Shaping a minibinder against a Vibrio MntA antitoxin

The binder covers a mostly helical surface on its target, where aromatic and aliphatic side chains lie among polar and charged ones. The target is a Vibrio MntA family adenylyltransferase, the antitoxin of a type VII toxin-antitoxin system.

The target sequence, possibly a single domain, is: MKSEVLVQALNEVISSDSIVLSYLFGSFATGRNHHKSDIDIAFLPVSPMSDIQVWEFKQSLAQRLRCEVDLVNLMSCNTVLRMQIVNEGKRLVGNGFDFDKFEVETYRMYQDLQMSRAENIKAFKSRWESNADSKIER

The starting binder, 63 residues forming two helices joined by a loop, is: SLKAQRAKYARKALALVAQIDEMMAKGLTPESAKEFDRLVKELDEAPNKVMELVRKLYAERNQ

In silico complex, binder last:
Amino acid sequence: MKSEVLVQALNEVISSDSIVLSYLFGSFATGRNHHKSDIDIAFLPVSPMSDIQVWEFKQSLAQRLRCEVDLVNLMSCNTVLRMQIVNEGKRLVGNGFDFDKFEVETYRMYQDLQMSRAENIKAFKSRWESNADSKIER
Amino acid sequence: SLKAQRAKYARKALALVAQIDEMMAKGLTPESAKEFDRLVKELDEAPNKVMELVRKLYAERNQ
Repeated sequence: MKSEVLVQALNEVISSDSIVLSYLFGSFATGRNHHKSDIDIAFLPVSPMSDIQVWEFKQSLAQRLRCEVDLVNLMSCNTVLRMQIVNEGKRLVGNGFDFDKFEVETYRMYQDLQMSRAENIKAFKSRWESNADSKIER
Repeated sequence: SLKAQRAKYARKALALVAQIDEMMAKGLTPESAKEFDRLVKELDEAPNKVMELVRKLYAERNQ
């Protein structure tokens, strides 16, 4: 599936004023797709979208592309998935400034997550060391 | 490229997190504790590399 086809479908299904940016990700972005592969599209809306609005967007895209479509709303997805999409995805609709801003923000969020994780890892290792000492007394 | 290098280090960091999480869920043996420490050290270094590359990419864009 060529990016131009995806961009055209996006522009036809939803107003350009409704989304800030979008990515292709998953098997279609890496070229490992097969004839039954879903198309994975991530998008950042200008304002929050209801689950019904996202479902209608998904159905309209699937009809136009004649392929199953999985949509990820970047406004609400978890940080790990958001990072994966920014890292491995292909840019579709959006301007360079908005993509760069979103990507910088995403990497900062991921870095903050890893700082918090480092504290949890230290706590885990300390508990393990205490339990290992207890086992010696059996 | 800088974008490719950023992707490489970001992917490495994500893989390290997944490995560390799996080890924490299973619990450690004395043998696996050594590998755990090594992976944690690698993880501590990876996010800084990613952010360094992000800063370089934006410096190139502004030229």

All structures and binding effects here are a computational model's estimates, presumably sensible but never measured. Each trial alters the working design, the best so far, and is compared with it.

What does D21V do in the binder's first helix? Predicted affinity falls sharply. Asp21 forms a salt bridge with the target's Arg117, which valine cannot replace, and the variant has no reliable placement on the target.

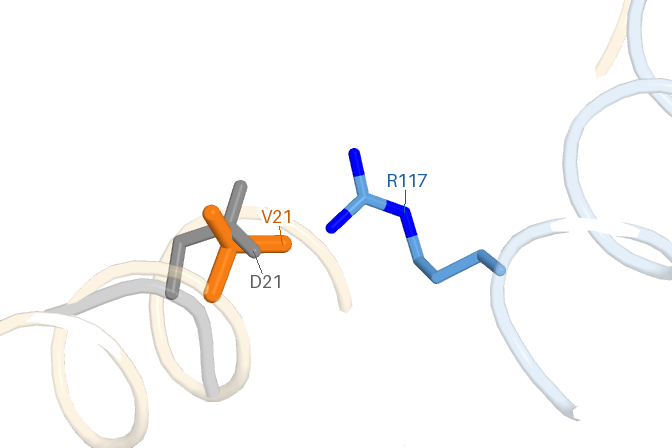
D21V is overlaid on the earlier pose near Arg117, with the old side chain gray, the new one orange and target residues blue. In every panel, a dashed line is a polar contact in that particular model; the description keeps to bonds found in a majority of the models.

How does R61Y fare near the end of the second helix? It ranks about the same and is not kept. Arg61 touches the target's Phe97 and pairs with its Asp100, while tyrosine lies against both, plus Lys101 and Val104. Broader packing may offset the lost salt bridge.

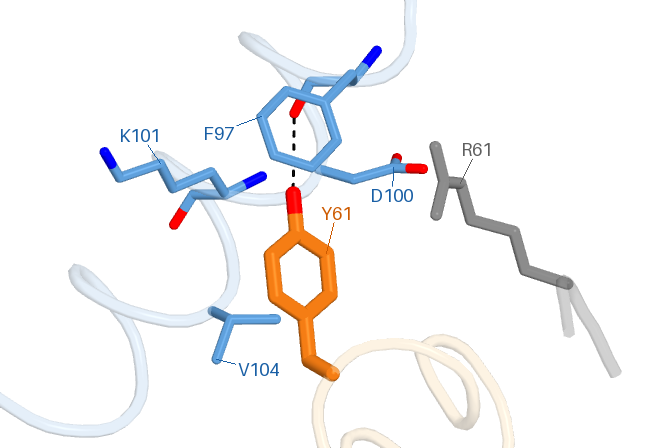
R61Y appears with target Phe97, Asp100, Lys101 and Val104, the old binder overlaid on the new pose.

What about P47I, midway along the second helix? Computed binding goes down steeply. Pro47 only grazes the target's Gln111, and the isoleucine variant cannot be placed with confidence. So slight a contact does not explain the loss.

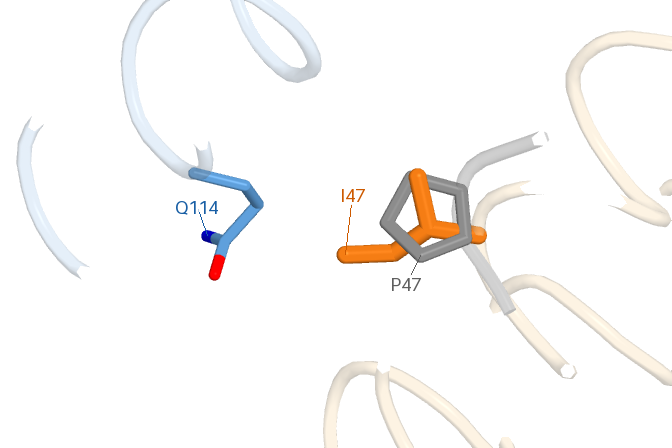
P47I is overlaid on the earlier pose beside target Gln114.

What follows from A10F in the first helix? Predicted affinity rises greatly, and this becomes the working design. Alanine scarcely reaches the target, whereas phenylalanine rests against its Met83, Gln84 and Tyr110, plausibly filling vacant space. Other contacts shift too: binder Arg6 and Asp21 lose their salt bridges.

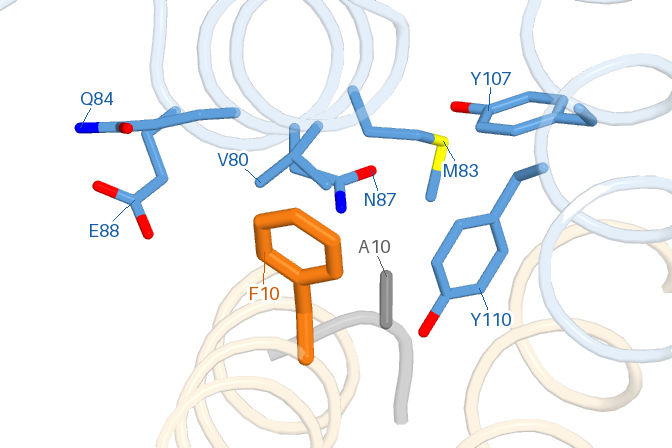
A10F is shown among target residues including Met83, Gln84 and Tyr110.

What happens when A13K in the first helix accompanies L28V in the loop? The pair ranks far worse. Beforehand, Ala13 brushes the target's Tyr110, while Leu28 nestles against target Phe124 and Trp128, with a backbone hydrogen bond to the latter. Afterward no dependable pose emerges, and this trial cannot separate the two effects.

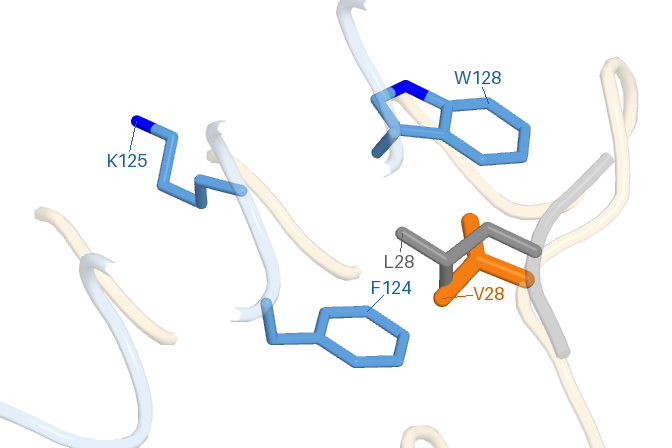
L28V is shown with target Phe124, Lys125 and Trp128.

How does D37W play out early in the second helix? It underperforms badly in silico. Tryptophan removes the salt bridge from Asp37 to the target's Lys125, and the binder's placement becomes uncertain.

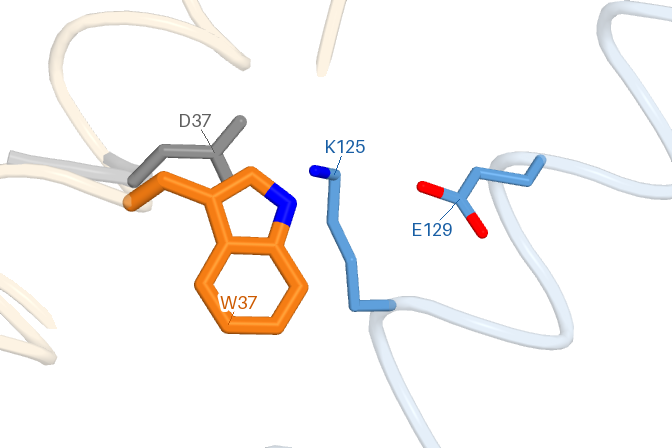
D37W is overlaid on the earlier pose near target Lys125 and Glu129.

And D37Y at the same position? Predicted affinity again falls a long way. The bridge to target Lys125 is gone, as is any convincing pose. Both aromatic substitutions suggest that this site prefers a negative charge, a small side chain, or both.

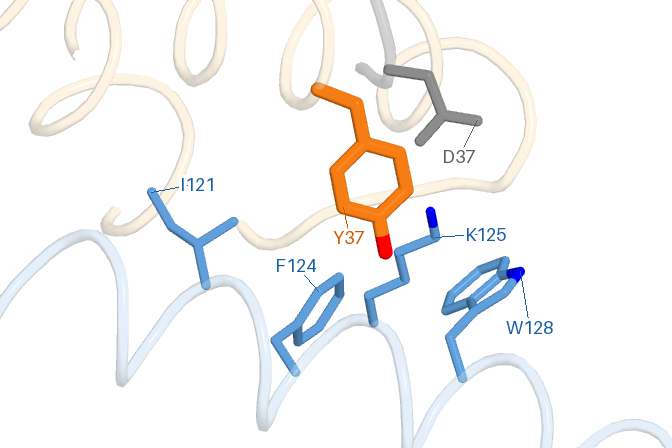
D37Y appears beside target Ile121, Phe124, Lys125 and Trp128.

What does R6S change early in the first helix? Computed binding holds level, so arginine stays. Arg6 hydrogen-bonds to the target's Asn87 and Tyr107, and serine retains only a bond to Asn87. Binder Lys3 gains a salt bridge to target Glu103, which may compensate.

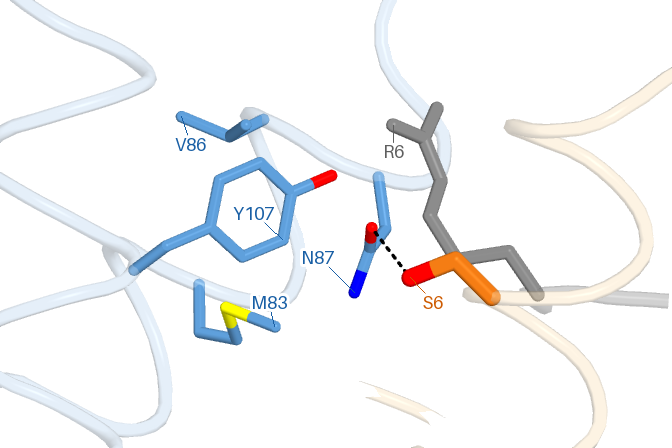
R6S is shown with target Met83, Val86, Asn87 and Tyr107.

How does A13K behave alone? It ranks far worse. Lysine reaches the target's Tyr110 and Gln114, where alanine hardly made contact, but binder Pro47 loses its packing against that tyrosine. A long, charged side chain may crowd this spot. The loss needs no help from L28V, whose own effect remains unknown.

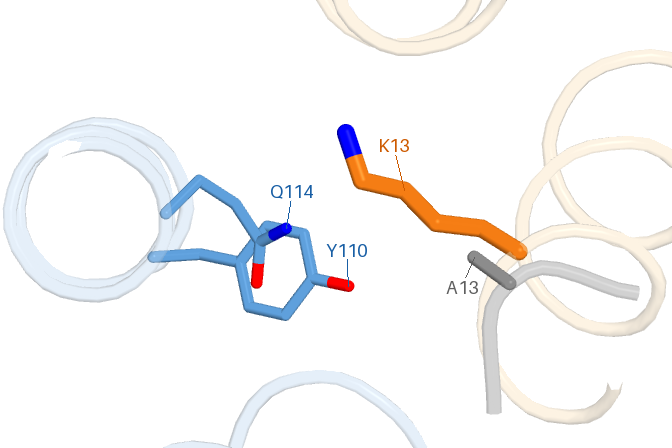
A13K appears beside target Tyr110 and Gln114.

What comes of R6I with Y58Q, one in each helix? Together they outperform the working design in silico, and both are carried forward. Ile6 gives up arginine's hydrogen bonds and only skims target Asn87 and Tyr107. Tyr58 has no stable contact by this stage, and Gln58 just reaches target Val104. Binder Lys3 gains bonds to the target's Glu103 and Val86 backbone, though it nears the like-charged Arg91. The same shift accompanies R6S without benefit, so the cause is unclear, and neither substitution earns the credit alone.

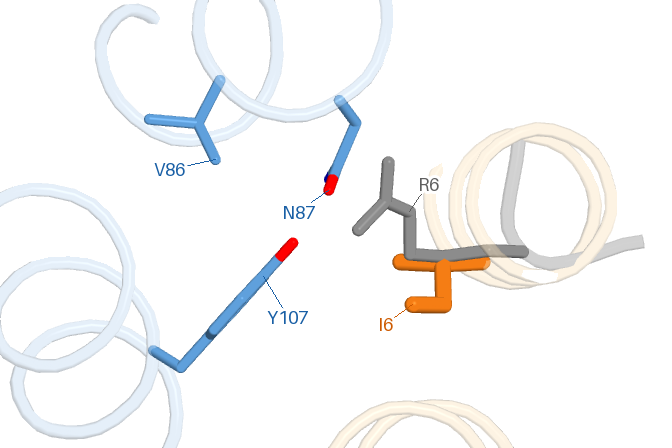
R6I is shown with target Val86, Asn87 and Tyr107.

What is the effect of F10I in the first helix? Computed binding goes down heavily. Phe10 now spans the target's Val80, Met83, Gln84 and Tyr110, while isoleucine holds only Met83. Its shorter, branched shape may fit this patch poorly.

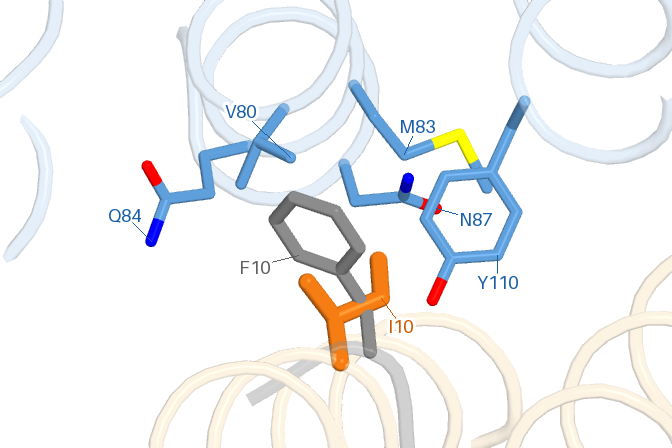
F10I appears among target Val80, Met83, Gln84, Asn87 and Tyr110.

Where does P47Q leave the design? It ranks better, and the substitution is kept. Both proline and glutamine lie against the target's Gln114, while binder Ile6 and Ala7 gain packing against target Asn87 and Glu88. Removing proline may regularize the helix, but P47I removes it too, so glutamine's flexible, polar side chain probably matters beside this polar neighbor.

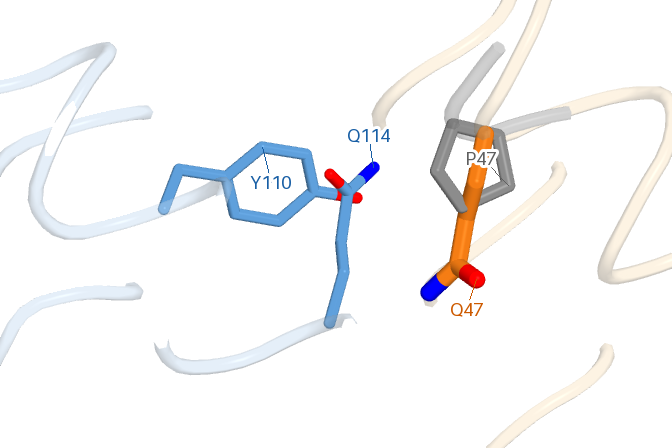
P47Q is shown beside target Tyr110 and Gln114.

How does the first helix take D21Y? Predicted affinity hardly moves, and aspartate stays. Asp21 now lacks a steady partner, and tyrosine adds a contact with target Ile121 to no evident advantage. The contrast with D21V could reflect the changed background or valine's poorer fit in helices.

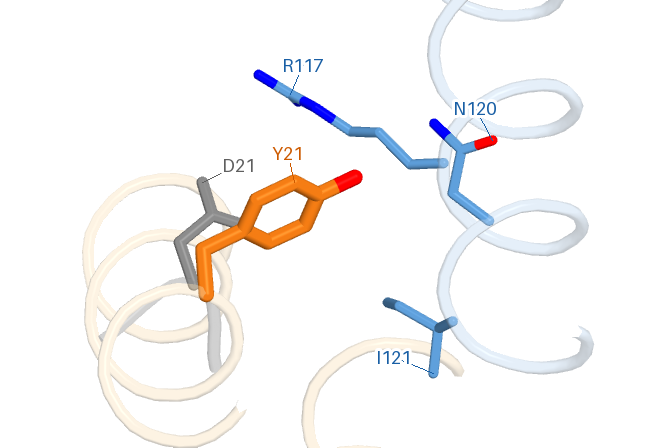
D21Y appears with target Arg117, Asn120 and Ile121.

What does F36A do in the second helix? The variant underperforms by a wide margin in silico. Phe36 sits against the target's Ile121, Phe124 and Lys125. Alanine keeps none of these contacts, and binder Val40 also loses hold of that isoleucine, suggesting that the ring anchors a hydrophobic cluster.

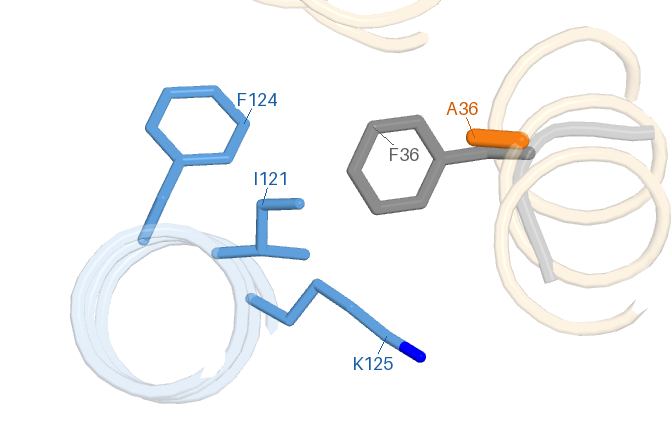
F36A is shown with target Ile121, Phe124 and Lys125.

What about F10N? It ranks roughly level, and phenylalanine is retained. Asparagine trades the ring's broad packing for glancing contact with target Met83 and Tyr110, while binder Met51 gains contact with that tyrosine. The ring is apparently dispensable in this background, though the contacts do not fully explain why asparagine is tolerated when isoleucine earlier is not.

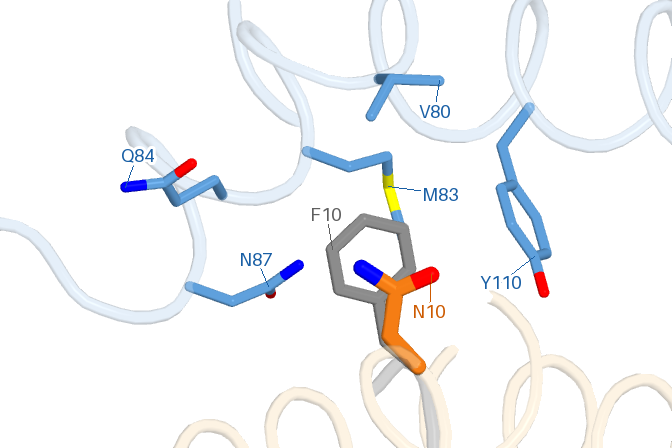
F10N appears among target Val80, Met83, Gln84, Asn87 and Tyr110.

How do I6M and M24F, toward opposite ends of the first helix, act together? Computed binding goes down, and neither is kept. Binder position 6 switches from target Asn87 to Tyr107, while Phe24 meets the same target residues as Met24, Ile121 and Phe124. Either the shifted contact or the stiffer, bulkier ring could be responsible.

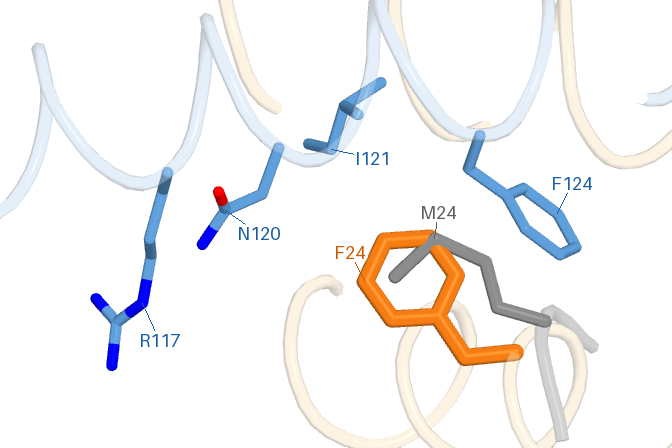
M24F is shown with target Arg117, Asn120, Ile121 and Phe124.

What does Q58M bring late in the second helix? Predicted affinity is essentially unchanged, so glutamine stays. Methionine settles against the target's Val104 and Tyr107, which glutamine only brushes, but closer packing here seems to add little.

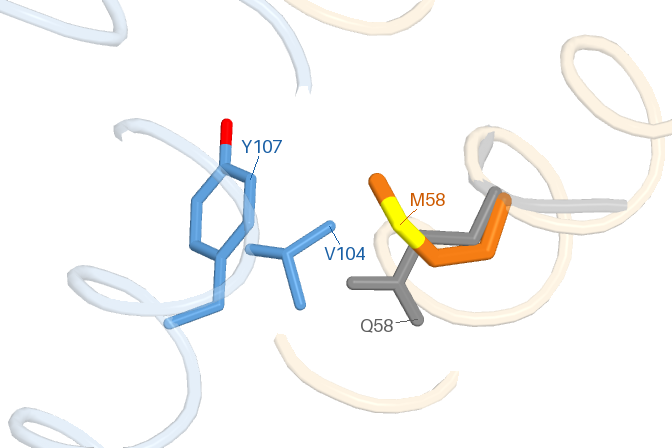
Q58M appears beside target Val104 and Tyr107.

The best design overall carries R6I, A10F, P47Q and Y58Q. It ranks far better than the start and has a confidently predicted interface.

Its sequence is: SLKAQIAKYFRKALALVAQIDEMMAKGLTPESAKEFDRLVKELDEAQNKVMELVRKLQAERNQ

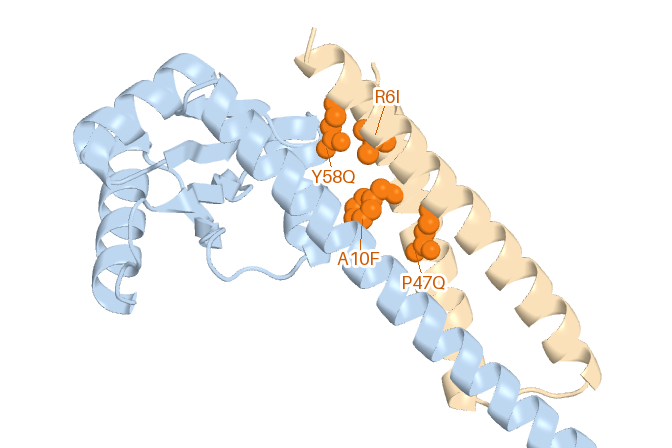
The final complex shows the target in pale blue and the binder in pale orange, with side chains that differ from the start as orange spheres.

The predictions favor a binder that covers two patches. At the target's Ile121, Phe124 and Trp128, they favor a large hydrophobic side chain at binder position 36, with Ile20, Met24, Leu28 and Val40 packing nearby and Asp37 pairing with target Lys125. At the target's Met83 and Tyr110, they favor phenylalanine at binder position 10 over alanine or isoleucine, although asparagine does about as well in the final background.

Between the patches, the predictions prefer a small residue at binder position 13 and polar glutamine at 47, while positions 6, 58 and 61 tolerate some variety. The binder changes they count against are shrinking Phe36, replacing Asp37 with an aromatic, placing lysine at 13 and combining I6M with M24F, along with valine at 21 or isoleucine at 47 in the starting background.